Designing a minibinder against Wallemia sulfiredoxin

Target sequence: MTTLPNTSVFQASERSDNVHDEEVPMRVINRPFPPELDEAKVERFMRDYEEGDTFTPIEIWRARNAQGQSFYFSFGGCHRYEAAKRLKRETIRSRIVDVPSTTIRAHLGTSSPV

Starting binder, 66 residues: GPSPIEAFLDWLQELSVEELREIREFARRQIERDPDDDNNAYQLREVLPYIEALIRDREREEAKKQ

This is the structural model for those sequences.
């Protein structure tokens, strides 16, 4: 059984223990550092998007703060992200990595596994 | 609300020295795993100095209490 083209990338969990691919809303992604963009490369990605190409997922750190709020930080994939942003896409294909969080440990205390 | 860099730094400020050491190693492993990713090594390398400075601050504070 073949997967749909836009779901085939979401099999990343089969390749890594703590990694999985999914579509992440663009509005929740935080990029802490400004990108260094090659405009021709962005335009190429935009054309590929419009032609229905599937890109390698951008990597996202999923973190939680002390209040239990989730944050999605992105450090790489600046041309893929910028292309999706210019095309006003609602989501972007992402590879999510759950990073360690004090919120889980603090909530469970020393009497629970971390 | 806060800018993306402010949110990131605020989150790092909440971490213990042990968690900061874990995040540092996690970032190092990601750089090694994906060195050719589009701009990934550049931005992750900029993260490491912030993490290392926080680790040093935490260690100095613990040393003062000893």
């Amino acid at each position: 059984m073949t997967t749909l083209p836009n779901t085939s990338v979401f099999q990343a969990s089969e390749r890594s223990d703590n990694v999985h691919d999914e579509e992440v809303p663009m509005r929740v992604i935080n990029r802490p550092f400004p990108p260094e963009l090659d405009e021709a490369k962005v335009e190429r990605f935009m054309r590929d998007y419009e032609e229905g190409d599937t890109f390698t997922p951008i990597e996202i750190w999923r973190a939680r703060n002390a209040q239990g709020q989730s944050f999605y930080f992105s450090f790489g994939g600046c041309h893929r992200y910028e292309a999706a942003k210019r095309l006003k896409r609602e989501t972007i294909r992402s590879r999510i990595v759950d990073v360690p969080s004090t919120t889980i440990r603090a909530h469970l205390g020393t009497s629970s596994p971390v | 609300g806060p800018s993306p860099i402010e949110a990131f730094l605020d989150w790092l400020q909440e971490l213990s020295v042990e968690e900061l050491r874990e995040i540092r190693e996690f970032a190092r492993r990601q750089i090694e795993r994906d060195p050719d990713d589009d701009n990934n090594a550049y931005q992750l390398r900029e993260v490491l100095p912030y993490i290392e400075a926080l680790i040093r601050d935490r260690e100095r504070e613990e040393a003062k209490k000893q």

The site on the target combines nonpolar side chains (Pro32, Phe33, Trp61, Phe73, Phe75, Val99) with charged ones such as Glu36, Lys41 and Glu59. The binder covers it with three helices and a loop. All structures and outcomes are computed, and none has been confirmed by experiment. Each trial mutates the best binder so far, called the parent.

Trial 1. Problem: Does the binder bind better with P4L, I5V, D34E and D38W?

Solution: No, predicted binding is far worse, and no reliable pose emerges. The parent's loop residue Asp38 pairs with target Lys41 and hydrogen-bonds to His79, while Pro4 and Ile5 in helix 1 rest on target Asn30, Pro32 and Phe33. Asp34 has no steady partner. Tryptophan cannot form the salt bridge, but the mutations cannot be judged separately here.

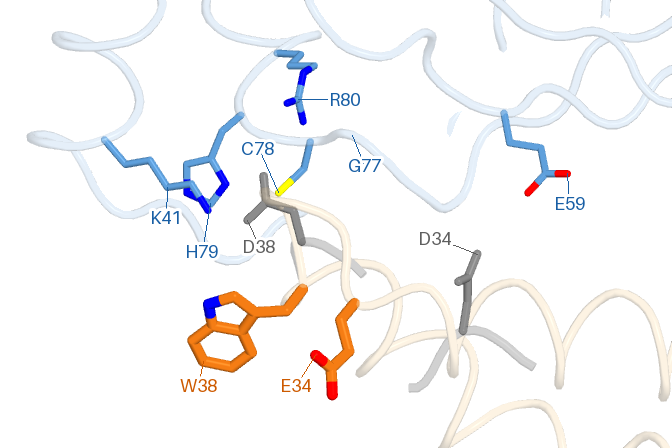
D38W and D34E, with target Lys41, Gly77 and His79; old side chains are gray, new ones orange and target residues blue. Only one of the repeated predictions is pictured each time, with dashes for its possible hydrogen bonds; some don't hold up in repeat predictions, and the text doesn't count them.

Trial 2. Problem: If you tried L44A, what outcome would you anticipate?

Solution: A predicted decline. Binder Leu44, in helix 3, lies against target Trp61 and Phe75. Alanine is probably too short to fill that space, and the variant's placement becomes uncertain.

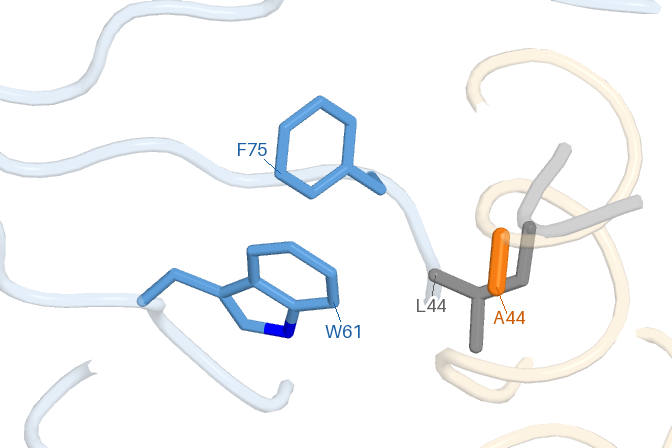
L44A, with target Trp61 and Phe75.

Trial 3. Problem: Summarise the binding consequence of E19V, I23F, F26N and Y42W.

Solution: Greatly reduced binding is predicted, with no dependable pose. In the parent's helix 2, Ile23 and Phe26 cover target Trp61 and Val99, and Glu19 touches Thr102; Tyr42 only grazes target Glu36. Crowding at 23 and a polar group at 26 could both spoil the nonpolar fit, though neither is tested alone.

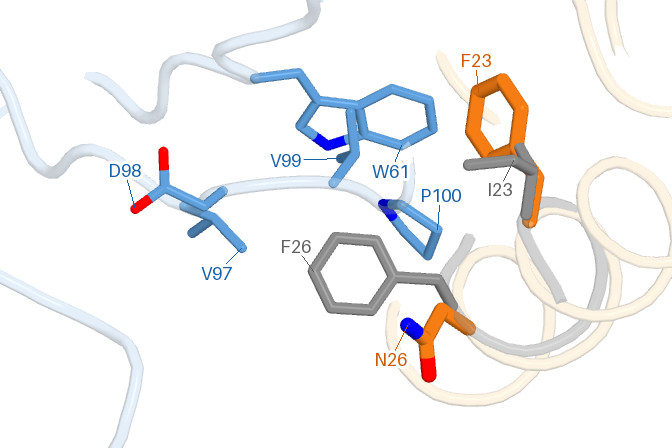
F26N and I23F on the parent's pose, with target Trp61, Val97 and Val99.

Trial 4. Problem: Would one anticipate P4Y to bind less well than the parent?

Solution: Yes, weaker binding is predicted. Both proline and tyrosine touch target Asn30, so the contacts do not explain the loss. Proline often suits the first turn of a helix, which may matter here.

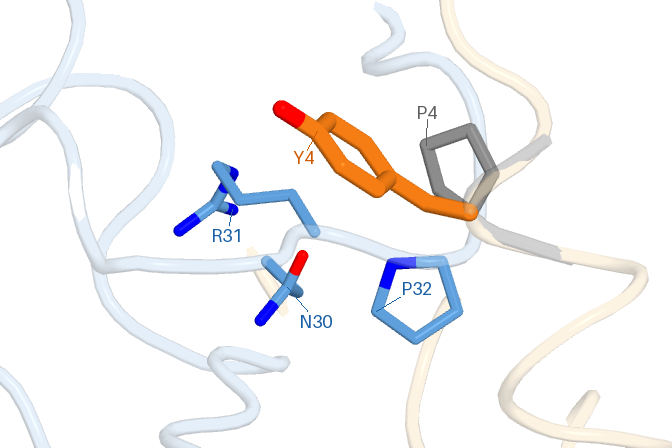
P4Y on the variant's pose, with target Asn30, Arg31 and Pro32.

Trial 5. Problem: Is F8Y neutral for binding?

Solution: No, it is predicted to be highly detrimental. Binder Phe8, in helix 1, nestles among target Pro32, Phe73 and Phe75, whereas the variant has no well-defined pose. These nonpolar surroundings probably offer the added hydroxyl neither room nor a partner.

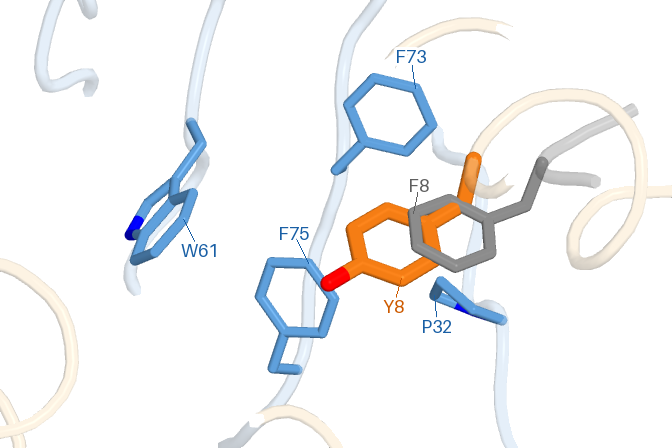
F8Y, with target Pro32, Phe73 and Phe75.

Trial 6. Problem: How does Y42R affect the favourability of binding?

Solution: It goes up in the prediction. The helix 3 tyrosine only brushes target Glu36, while arginine forms a salt bridge with it, a likely source of the gain. Binder Glu22 also acquires a hydrogen bond to target Ser101, although binder Asp37 loses its pairing with target Arg80. This variant becomes the parent.

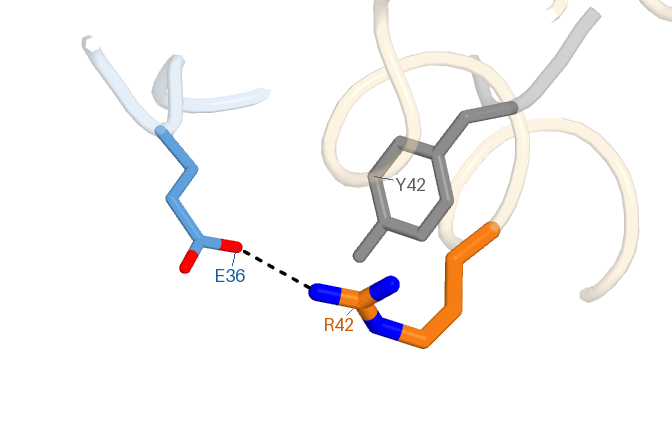
Y42R, with target Glu36.

Trial 7. Problem: Does the binder bind better with P4L?

Solution: No, predicted binding is far worse. Leucine keeps proline's contact with target Asn30 and adds Pro32, but binder Phe8 loses Pro32 and binder Ala7 leaves target Phe71 and Phe73. Together with P4Y, this suggests that the compact proline helps seat helix 1.

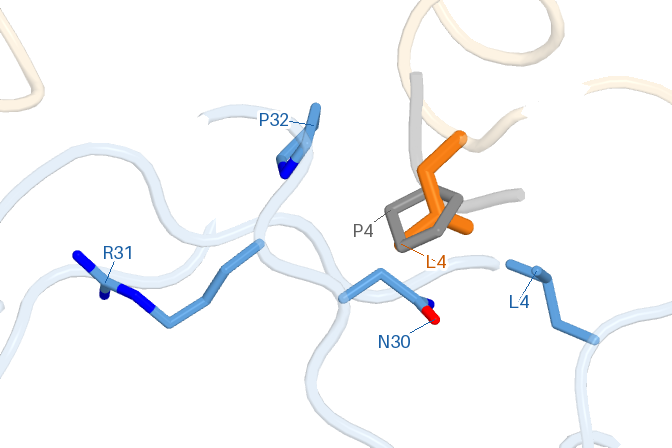
P4L, with target Asn30, Arg31 and Pro32.

Trial 8. Problem: What would you anticipate from F8V?

Solution: A large predicted decline. Valine still touches target Pro32 and Phe73 but loses Trp61 and Phe75, and the binder shifts. With tyrosine also disfavoured, the pocket seems to need a large, wholly nonpolar side chain.

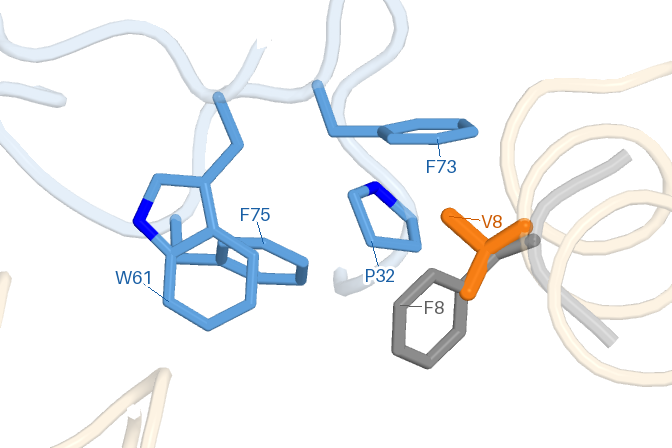
F8V, with target Pro32, Trp61, Phe73 and Phe75.

Trial 9. Problem: Summarise the binding consequence of D36S.

Solution: Reduced binding is predicted. The loop aspartate makes only glancing contact with target Lys41, and serine has no steady partner. Farther away, binder Glu22 loses its hydrogen bonds to target Ser101. The local contacts explain little, though the charge may help at a distance.

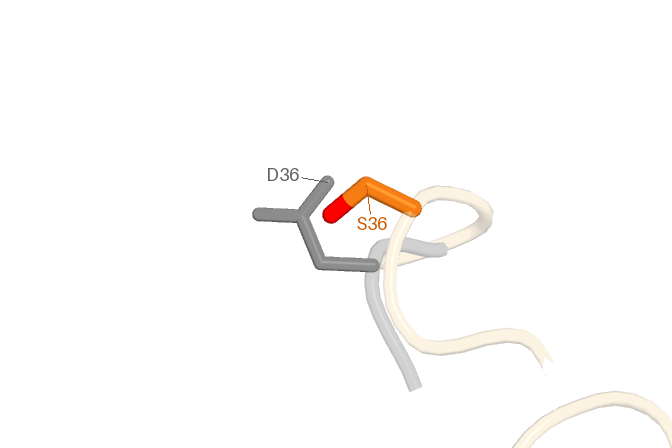
D36S on the variant's pose, with no target residue close enough to draw.

Trial 10. Problem: Would one anticipate weaker binding from I5V, D37A, R42P and Q43F?

Solution: Yes, far weaker binding is predicted, and the binder cannot be placed reliably. The parent's Ile5 and Gln43 touch target Phe33, Asp37 skims Gly77, and Arg42 pairs with Glu36. Proline removes that pairing and may distort helix 3, but the other mutations could contribute.

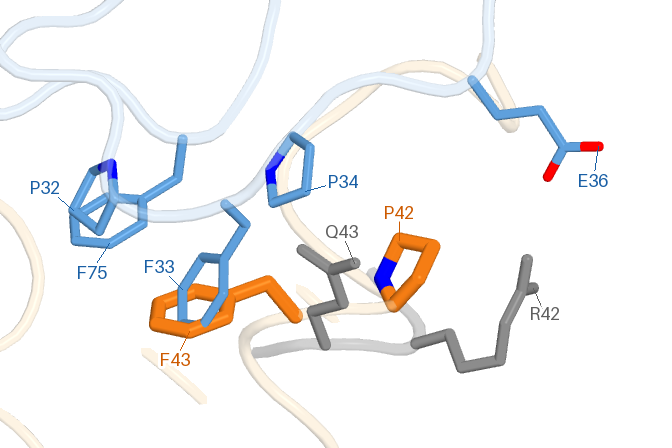
Q43F and R42P on the parent's pose, with target Phe33, Glu36 and Phe75.

Trial 11. Problem: Is E22Q a neutral change?

Solution: No, it is predicted to be detrimental. Binder Glu22, in helix 2, hydrogen-bonds to the backbone and side chain of target Ser101. Glutamine keeps only the contact with target Pro100, suggesting that a charged acceptor holds the serine better.

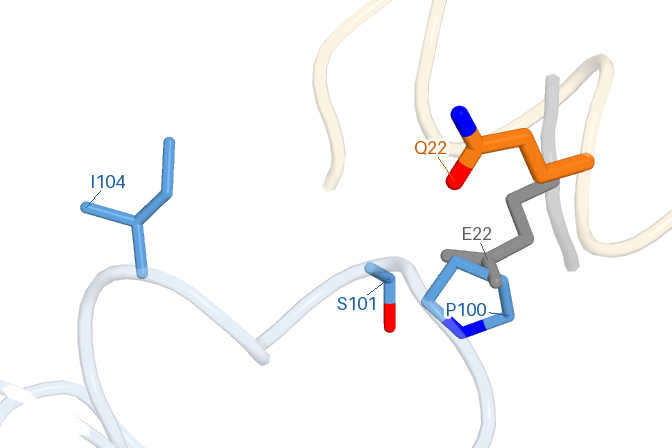
E22Q, with target Pro100 and Ser101.

Trial 12. Problem: How does D37Q affect the favourability of binding?

Solution: It goes down in the prediction. The loop aspartate lightly touches target Gly76, Gly77 and Cys78. With glutamine, the binder backbone here hydrogen-bonds to target Lys41, but binder Ala7 and Leu15 lose contacts elsewhere. A new hydrogen bond need not improve the whole interface.

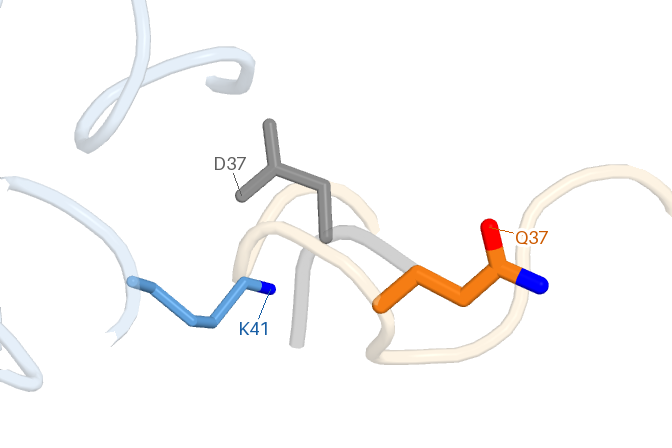
D37Q on the variant's pose, with target Lys41.

Trial 13. Problem: Does the binder bind better with F8H, E14K, E18K and N39L?

Solution: No, predicted binding is far worse, with no credible pose. The parent's Phe8 fills the aromatic pocket, Glu14 hydrogen-bonds to the backbone of target Ala66, Asn39 touches target Glu36, and Glu18 has no steady contact. Polar histidine is a suspect, given the earlier results at position 8, but is not isolated.

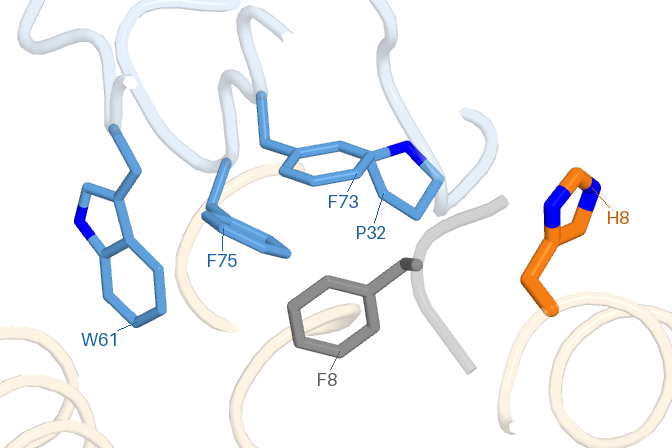
F8H on the parent's pose, with target Pro32, Trp61, Phe73 and Phe75.

Trial 14. Problem: What would you anticipate from E14D, I23L, A27S and Q30F?

Solution: A predicted decline. The shorter Asp14 loses target Asn65 and Ala66. In helix 2, Leu23 retains target Trp61 and Val99, Ser27 loosens its contact with Trp61, and Phe30 meets the acidic Glu59 instead of Trp61. Several small mismatches may add up.

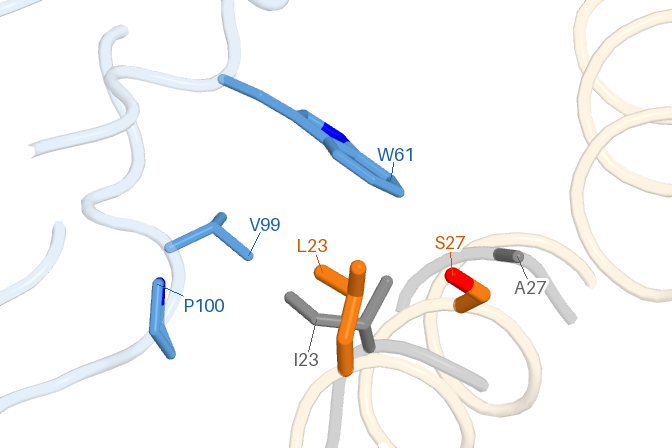
I23L and A27S, with target Trp61, Val99 and Pro100.

Trial 15. Problem: Summarise the binding consequence of E22A.

Solution: Reduced binding is predicted. Like glutamine, alanine touches target Pro100 but gives up the hydrogen bonds to Ser101, and helix 1 sheds some contacts. Both results point to the value of the carboxylate.

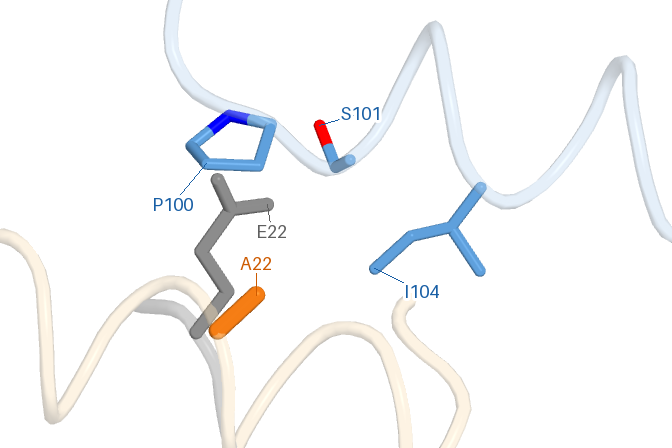
E22A, with target Pro100 and Ser101.

Trial 16. Problem: Would one anticipate N40R to bind less well than the parent?

Solution: No, better binding is predicted. Asparagine, at the start of helix 3, only skims the target. Arginine lies along target Phe75 and Gly76 and forms a salt bridge with Glu59, so both length and charge probably help. Binder Gln43 also gains hydrogen bonds to the target backbone. This variant becomes the parent.

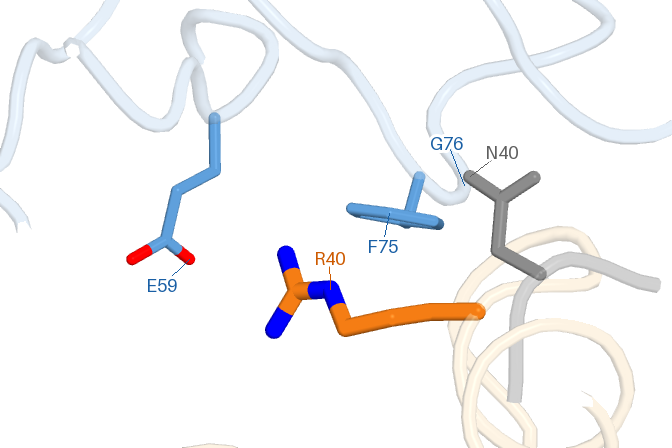
N40R on the variant's pose, with target Glu59, Phe75 and Gly76.

Trial 17. Problem: Is E46L neutral for binding?

Solution: Yes, roughly neutral in the prediction. Either side chain rests on target Phe33 from helix 3, and extra hydrophobicity seems to add little. The parent keeps Glu46.

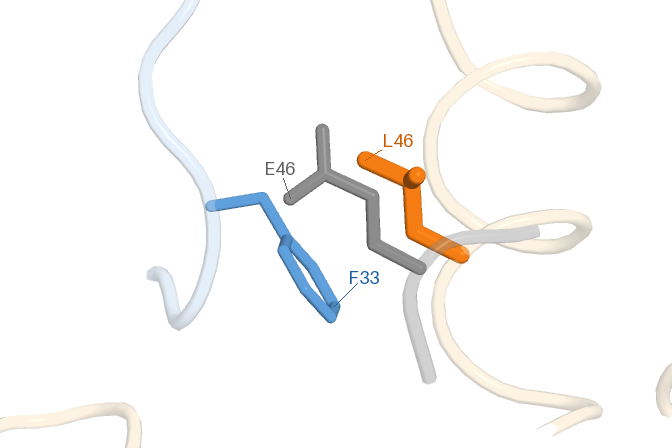
E46L, with target Phe33.

Trial 18. Problem: How do E22Q, Q30Y, R40N and R42M affect the favourability of binding?

Solution: It drops sharply in the prediction. Binder Asn40 and Met42 forfeit the salt bridges to target Glu59 and Glu36. Gln22 loses target Ser101, and Tyr30 touches Glu59 without glutamine's hydrogen bonds. The drop agrees with the single mutations at 22, 40 and 42, though each share is unknown.

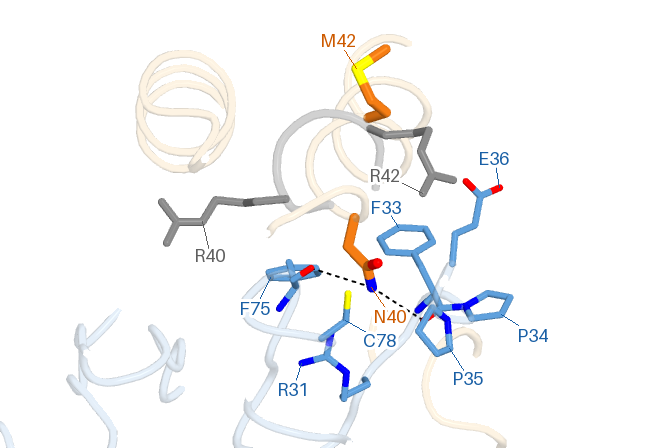
R40N and R42M, with target Glu36 and Phe75.

Trial 19. Problem: Does the binder bind better with I5L, Q30K, Q43E and V47A?

Solution: Yes, predicted binding is better, and all four mutations are kept. Binder Lys30 trades hydrogen bonds to target Glu59 and Trp61 for a salt bridge with Glu59, despite nearby Arg95. Glu43 gives up some hydrogen bonds to the target backbone but pairs with Arg31. Leu5 retains target Pro32 and Phe33, while Ala47 keeps Phe33 and loses Phe75. Charge matching is a plausible cause, though no mutation can be credited alone.

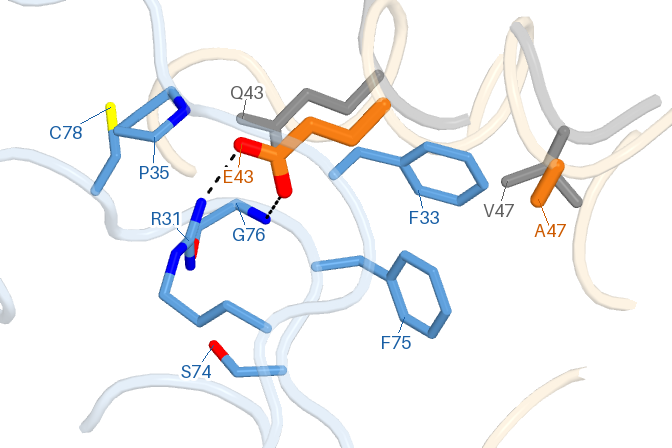
Q43E and V47A, with target Arg31, Phe33, Phe75 and Gly76.

The best design carries I5L, Q30K, N40R, Y42R, Q43E and V47A. It has a confidently modelled interface and is predicted to bind far better than the starting binder.

Final sequence: GPSPLEAFLDWLQELSVEELREIREFARRKIERDPDDDNRARELREALPYIEALIRDREREEAKKQ

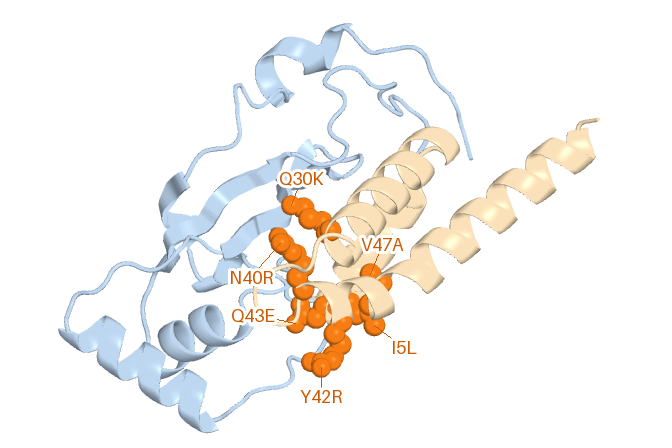
The final complex, with the target pale blue, the binder pale orange and the mutated side chains as orange spheres.

Against this target, the predictions favour a closely fitted nonpolar centre. Binder Phe8 fills the pocket by target Pro32, Phe73 and Phe75, Leu44 covers Trp61 and Phe75, and Pro4 suits the start of helix 1. Binder Trp11, Ile23 and Phe26 extend the packing to target Val99, although none is tested alone.

Around that centre, the predictions favour complementary polar groups: binder Arg40 for target Glu59, Arg42 for Glu36, and Glu22 for Ser101. Binder Lys30 and Glu43 fit the same pattern, with support only from a combined trial. The loop does best with Asp36 and Asp37 retained, and its Asp38 pairs with target Lys41. Position 46 accepts glutamate or leucine. The changes to avoid are a smaller or more polar side chain at 8, a truncation at 44, bulk at 4, and removal of the favoured charges.